# Substitutions in an antibody Fv directed at ribosomal protein bL21

The target was large ribosomal subunit protein bL21 from Protochlamydia amoebophila.

Target sequence (residues cited without a prefix): MYAIIKTGGKQYRVQEGDIIDVELLNTDPGAQVEFGEVLFAFDGAKTQIGKPGIPNFLVYGEVVGTVKGEKVTSLKYKPSHNQCRKWGHRQHYTRVKITGIGSKRKGKEGNHGS

Starting Fv (heavy chain H: and light chain L:, each numbered sequentially): VH: QVQLVQSGAEVKKPGASVKVSCKAFGYTFTDYSIHWVRQAPGQGLEWVGWINPNTGQTNYAQKFQGRVTMTRDTSISTAYMELSRLRSDDTAVYYCARKTPEGYGFEIWGQGTMVTVSS VL: DIQMTQSPSSVSASVGDRVTIACRASESVDVNLNWYQQRPGKAPQLLIYAADDLASGVPSRFSGSGSGTDFTLTINSLQPEDFATYYCQQDYSSTSTFGGGTKLEIK

Computed backbone of the complex, before any changes:
Amino acid sequence: MYAIIKTGGKQYRVQEGDIIDVELLNTDPGAQVEFGEVLFAFDGAKTQIGKPGIPNFLVYGEVVGTVKGEKVTSLKYKPSHNQCRKWGHRQHYTRVKITGIGSKRKGKEGNHGS
Amino acid sequence: QVQLVQSGAEVKKPGASVKVSCKAFGYTFTDYSIHWVRQAPGQGLEWVGWINPNTGQTNYAQKFQGRVTMTRDTSISTAYMELSRLRSDDTAVYYCARKTPEGYGFEIWGQGTMVTVSS
Amino acid sequence: DIQMTQSPSSVSASVGDRVTIACRASESVDVNLNWYQQRPGKAPQLLIYAADDLASGVPSRFSGSGSGTDFTLTINSLQPEDFATYYCQQDYSSTSTFGGGTKLEIK
């Protein structure tokens, strides 16, 4: 089974066990997270397509931690007495392990769905 | 101004429980986990655990599993740490702390709460 | 739990000296390593987060480096106010741990 989720303005194709880097969720290693904006799901036979999201459908994850991305050059160039100088910075992301995909579960933590 | 303000010092006997409060000011309480760190007199820093104020999820260092309970009341922006079955070696200053917006390190610390366990 | 070992446990130095403090993790913590300064009777203060990022308001004479298992904190041109104990901390795993501390004494 896989799903397409939208979070932080980006889309991710995910399966259980995948590790993805999403925009910061301001959480801690081991925290349980849920992705509620699920645009598409396929279980090997049946397709579900959101309009825009699939109702009562979640993707579950566990936060691995915060990670630094690769250095990027700033989009805005500011000329100074040091002409042609470029500035780099590193983006921060939340690394999440996908632990389950499926229908919303009643009143329990976001573990593997059954 | 962002700050964490803790409850006052406590003196307890062995076997009792203590509950320390940590009130948040100047930011959205539910946006950041509250961590707890303790320091015995003359000793180093020891991480106790965290609570996510939004979800109520907790995570504890194994040493404290079964003796510590972290809770919160979002209506008053306050986190709590309760430590039960106190021993003399639980005597320490207990701090609450919050991470940077980047999600690393403890940028904001409470003033600390001294807990003394003596017979 | 990931063990954090600091060295030296204490150091004496003069104003203007360069001081280096080491922190070693028992397994890789990537860059998820932070440094704190604690003055007597005060709460710790964050100096460096994520191995090499300077925390807000911290003087530029402080710097951090390293990744994986080996990290250093460097104080260039030691000042009298730098008398304190310094701690490293990993926040890589779900159970955070601190180093044992390094006491810096100014001659």

All structures and outcomes were predicted rather than measured, and real binding may differ.

Trial 1. H:Q57E and H:K99N were evaluated together, and the binder was predicted to bind far more weakly than the starting design, which remained the incumbent. H:Q57 in CDR-H2 had hydrogen-bonded to the target backbone at G30 and Q32, and H:K99 in CDR-H3 had formed a salt bridge with D28. The variant could not be placed reliably on the target. Removing the positive charge that paired with D28 was a plausible cause, although neither substitution was tested alone.

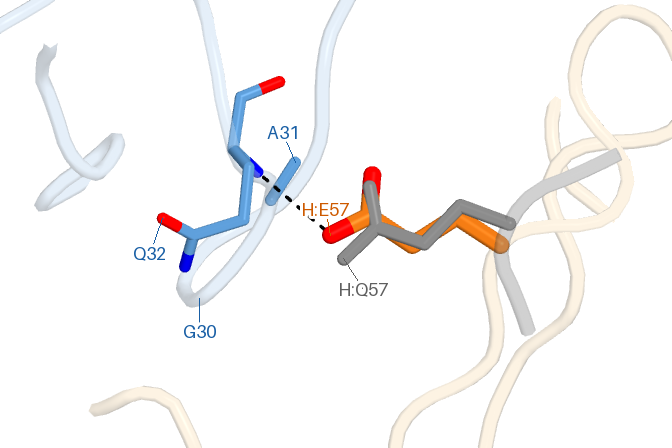
H:Q57E beside target G30, A31 and Q32, with the old side chain gray, the new one orange and target residues blue. These views use one predicted model apiece and draw its polar contacts as dashes; the text counts only contacts that most of the models share.

Trial 2. H:Y32Q with H:E102W left the predicted hold on the target slightly looser than the incumbent's. In CDR-H1, glutamine lost the tyrosine's packing against N26. In CDR-H3, tryptophan kept the contact with H92, reached L24 and R85, and bonded to T66 through its backbone. The added surface apparently did not offset the losses, which included the bond from H:Q57 to G30.

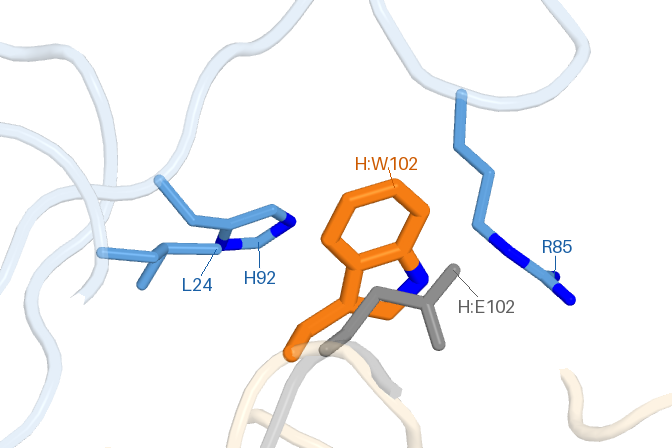
H:E102W with target L24, R85 and H92.

Trial 3. Following H:Q57E and L:V31I, the modelled complex was about as stable as that of the incumbent, which was retained. Glutamate preserved the contacts with A31 and Q32 but not the bond to G30, while isoleucine in CDR-L1 lay against K68 as valine had. This tolerance of H:Q57E pointed to H:K99N as the likelier source of harm in trial 1.

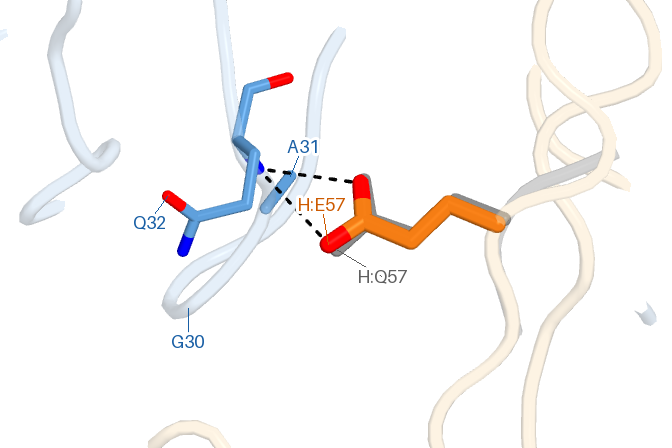
H:Q57E near target G30, A31 and Q32.

Trial 4. A binder carrying H:N52I and L:V31T was predicted to bind more strongly and became the incumbent. H:N52 in CDR-H2 had made no consistent contact, whereas isoleucine grazed T27 and A31. Threonine at L:31 only brushed K68, against which valine had packed, and H:Q57 lost contact with G30 and A31. These changes did not readily explain the gain.

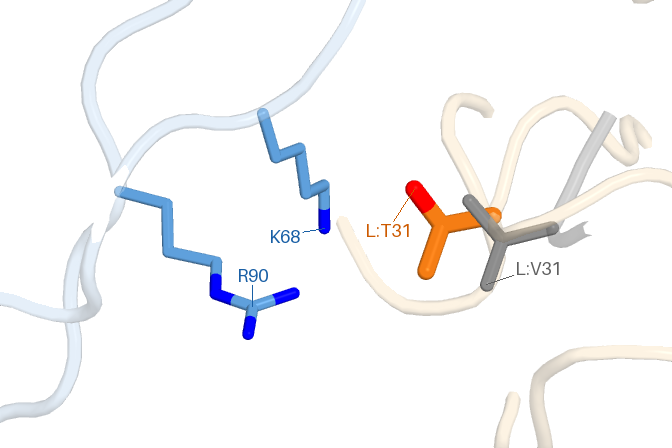
L:V31T with target K68 and R90.

Trial 5. H:E102F and L:A50E loosened the computed hold relative to the incumbent. Phenylalanine added packing on L24 to that on H92, along with a backbone bond to T66. In CDR-L2, glutamate replaced the alanine's backbone bond to K68 with a salt bridge, but L:D52 lost its own bridge and L:N32 its bond to T66. The new carboxylate may simply have competed for a lysine that already had acidic partners.

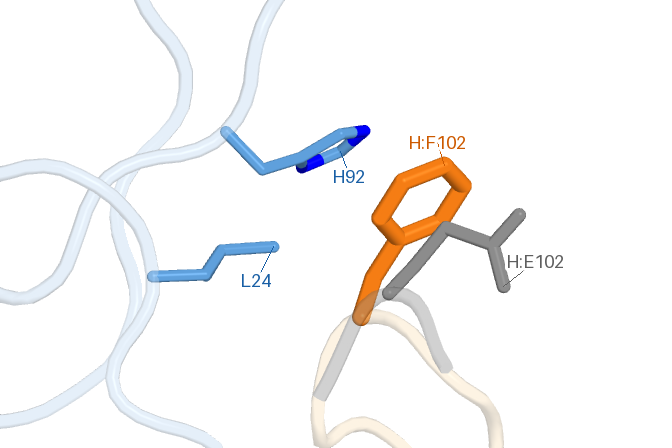
H:E102F beside target L24 and H92.

Trial 6. After H:W50H and H:Y104T, the complex was predicted to be less stable than the incumbent's. H:W50 in CDR-H2 had covered D28 and A31, but histidine reached only D28. H:Y104 in CDR-H3 had rested against T66 and H92 and hydrogen-bonded to H92, whereas threonine scarcely met T66. Shrinking these aromatic side chains probably cost useful packing.

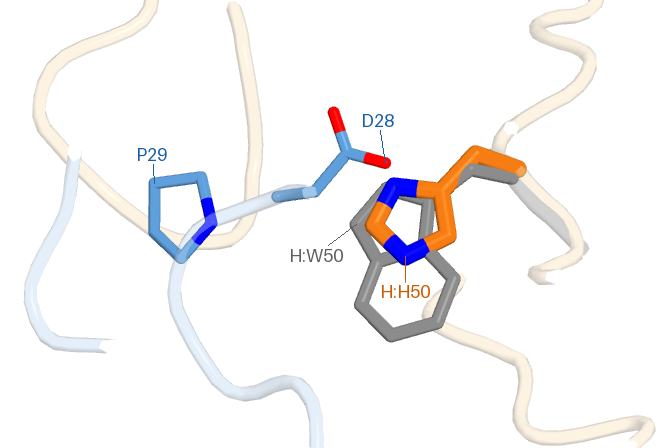
H:W50H with target D28 and P29, the old binder superposed on the new pose.

Trial 7. H:S33N and H:Y104H were evaluated, and the binder was expected to bind slightly more strongly, making it the incumbent. In CDR-H1, asparagine kept the serine's hydrogen bond to D28 and also bonded to and packed against T27. Histidine stayed on T66 but lost the tyrosine's contacts with H92. The small net gain could not be assigned to either substitution.

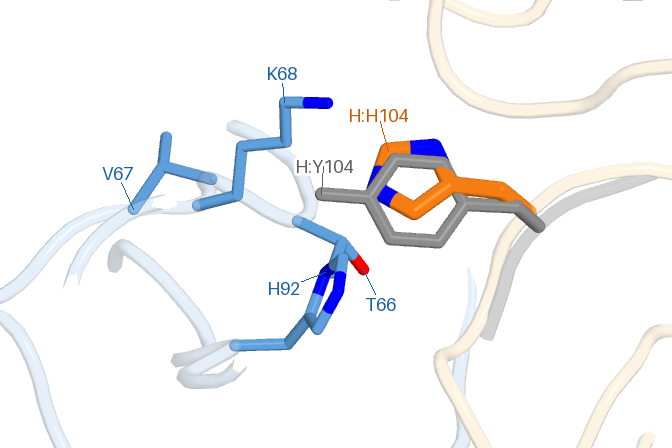
H:Y104H with target T66, V67, K68 and H92.

Trial 8. H:T100S and the reversion H:H104Y tightened the predicted hold, and both passed into the incumbent. Serine lightly touched N26, where threonine had made no lasting contact. Tyrosine regained packing on H92 and hydrogen-bonded to the K68 backbone. Nearby, H:E102 exchanged packing for hydrogen bonding with H92, and the H:G103 backbone bonded to T66. Because earlier designs also had this tyrosine, the smaller serine may have helped CDR-H3 settle against the target strands.

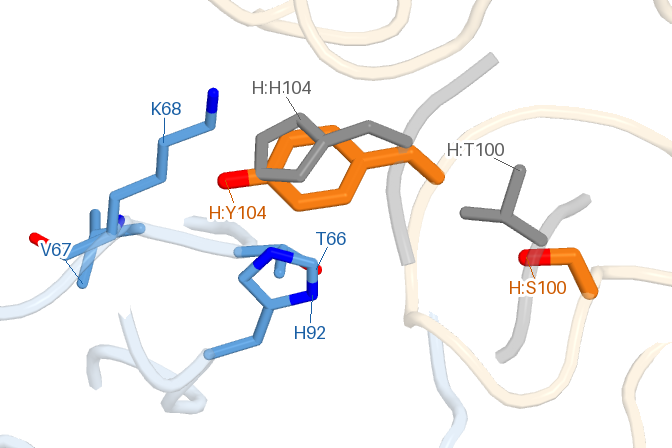
H:H104Y and H:T100S with target T66, V67, K68 and H92.

Trial 9. Following H:Q57E and H:G103D, the modelled complex was far less stable than the incumbent's. Glutamate retained the contacts with Q32 but not A31. Aspartate lost the glycine's backbone bond to T66 and found no regular partner, and the H:E102 backbone released H92. Since H:Q57E had been tolerated in trial 3, suspicion fell on H:G103D, whose side chain may have distorted the loop.

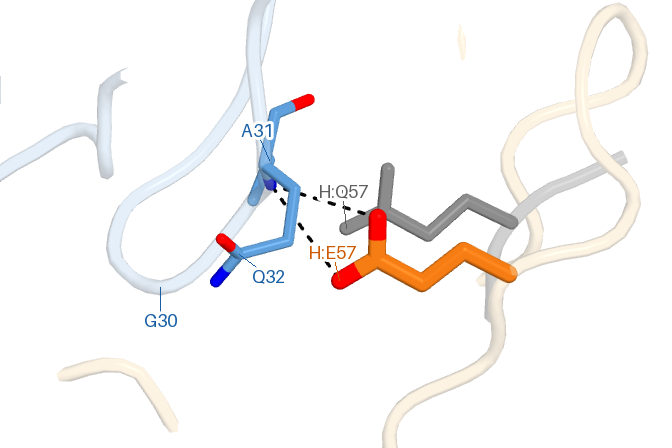
H:Q57E alongside target G30, A31 and Q32.

Trial 10. The binder with H:Y104Q and L:S93M was predicted to bind more weakly than the incumbent. Glutamine still lay against T66 but gave up H92 and the K68 backbone. L:S93 in CDR-L3 had only skimmed P29, whereas methionine made backbone-to-backbone bonds with G30 and V64 in a shifted pose. Those bonds seemingly could not compensate for the missing ring and the rearranged interface.

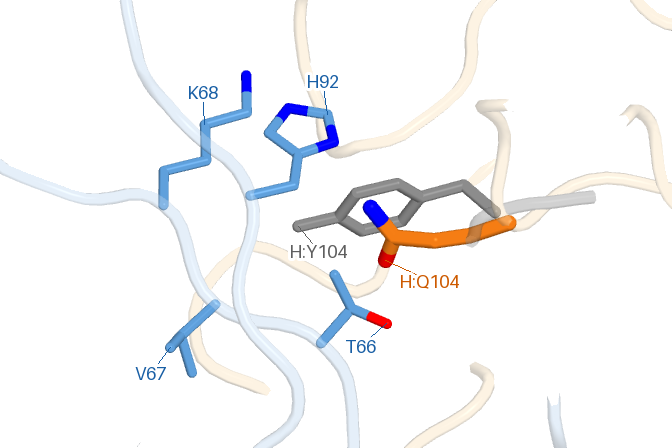
H:Y104Q with target T66, V67, K68 and H92.

Trial 11. H:Y104A with L:D53I left the computed hold looser than the incumbent's. Alanine kept none of the tyrosine's contacts with T66, K68 and H92. Isoleucine in CDR-L2 traded the aspartate's salt bridge to K68 for marginal contact with H92. Lost aromatic packing and lost charge pairing could each have contributed.

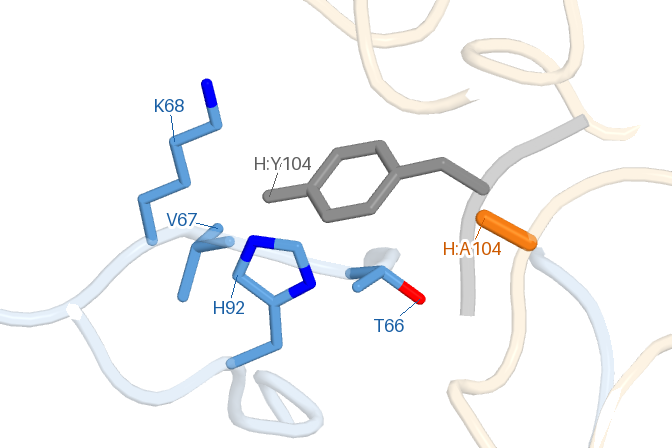
H:Y104A near target T66, V67, K68 and H92.

Trial 12. After H:G103I and L:S93G, the complex was expected to be less stable than the incumbent's. Isoleucine lost the backbone bond to T66 and did not otherwise engage the target. The pose moved, and L:93 again exchanged its faint contact with P29 for backbone bonds to G30 and V64. A branched side chain may have been a poor fit at H:103, though its effect was not isolated.

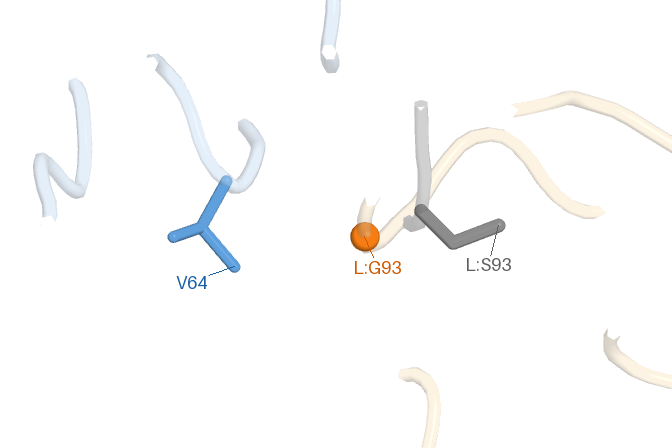
L:S93G with target V64, the old binder superposed on the new pose.

Trial 13. H:N54H and H:G103S were evaluated, and predicted binding was weaker than the incumbent's. Histidine in CDR-H2 brushed G110 and N111, where asparagine had lacked a stable contact. Even the small serine at H:103 lost the bond to T66, and the H:E102 backbone again let go of H92. This recurring pattern suggested that the loop needed a conformation most accessible to glycine.

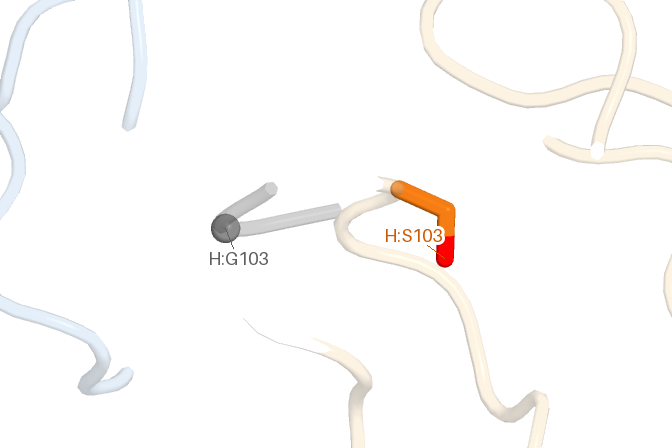
H:G103S with the old binder superposed on the new pose and no target residue near enough to draw.

Trial 14. The reversion H:N33S with H:E107D made the predicted hold slightly tighter, and this design became the incumbent. Serine kept the hydrogen bond to D28 and gave up T27, suggesting that the T27 contacts were dispensable. Neither acidic residue at H:107 in CDR-H3 consistently touched the target, so the contacts did not account for the improvement.

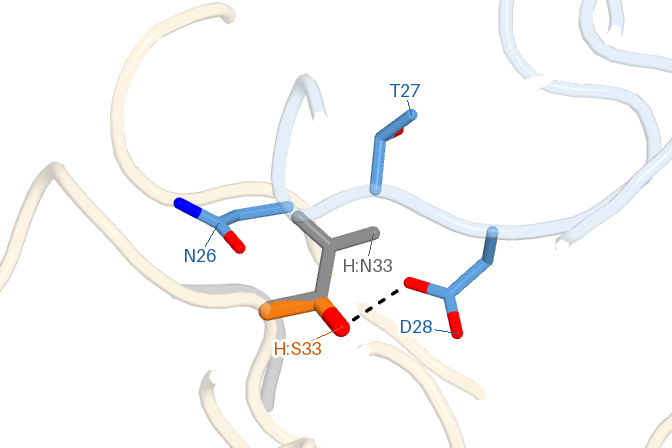
H:N33S beside target N26, T27 and D28.

Trial 15. Following H:W50F and L:T31Y, the modelled complex was about equally stable, and the incumbent was kept. Phenylalanine retained the tryptophan's packing on D28 but not A31. Tyrosine turned a glancing contact with K68 into packing against K68 and R90, with a hydrogen bond to R90. Gains and losses may have cancelled.

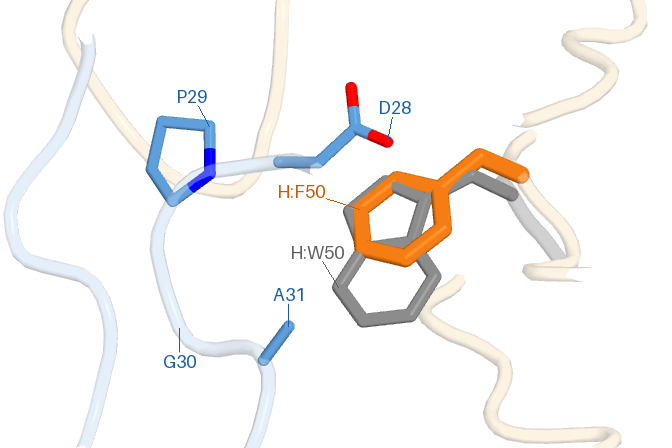
H:W50F with target D28, P29, G30 and A31.

The best design came from trial 14 and differed from the start by H:N52I, H:T100S, H:E107D and L:V31T. It was predicted to bind far better than the starting Fv, with a confidently modelled interface.

Final sequence: VH: QVQLVQSGAEVKKPGASVKVSCKAFGYTFTDYSIHWVRQAPGQGLEWVGWIIPNTGQTNYAQKFQGRVTMTRDTSISTAYMELSRLRSDDTAVYYCARKSPEGYGFDIWGQGTMVTVSS VL: DIQMTQSPSSVSASVGDRVTIACRASESVDTNLNWYQQRPGKAPQLLIYAADDLASGVPSRFSGSGSGTDFTLTINSLQPEDFATYYCQQDYSSTSTFGGGTKLEIK

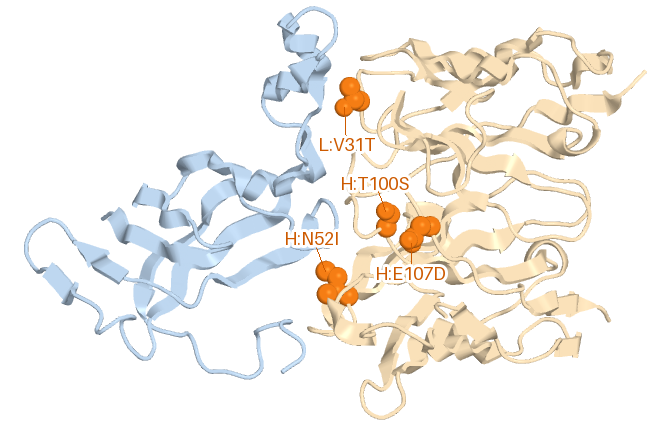
The final complex, with the target pale blue, the binder pale orange and side chains that differ from the start as orange spheres.

At the target's N26–Q32 segment, the predictions favored a positive charge at H:K99 and hydrogen-bonding side chains at H:S33 and H:H35, all directed at D28. Aromatic packing from H:Y32 and H:W50 flanked this cluster, and either glutamine or glutamate at H:57 could contact Q32. At the strands bearing T66, K68 and H92, the predictions favored glycine at H:103, tyrosine at H:104, a polar H:E102 facing H92, and the acidic L:D52 and L:D53 around K68.

Designs fared worse in the predictions when they removed those salt bridges, added another acid at L:50, placed a large aromatic residue at H:102, gave H:103 a side chain or put a non-aromatic residue at H:104, although each such change was tested alongside another. The retained substitutions all involved small or medium side chains with little or no direct contact, so the predictions favored preserving the central contacts and adjusting the residues around them.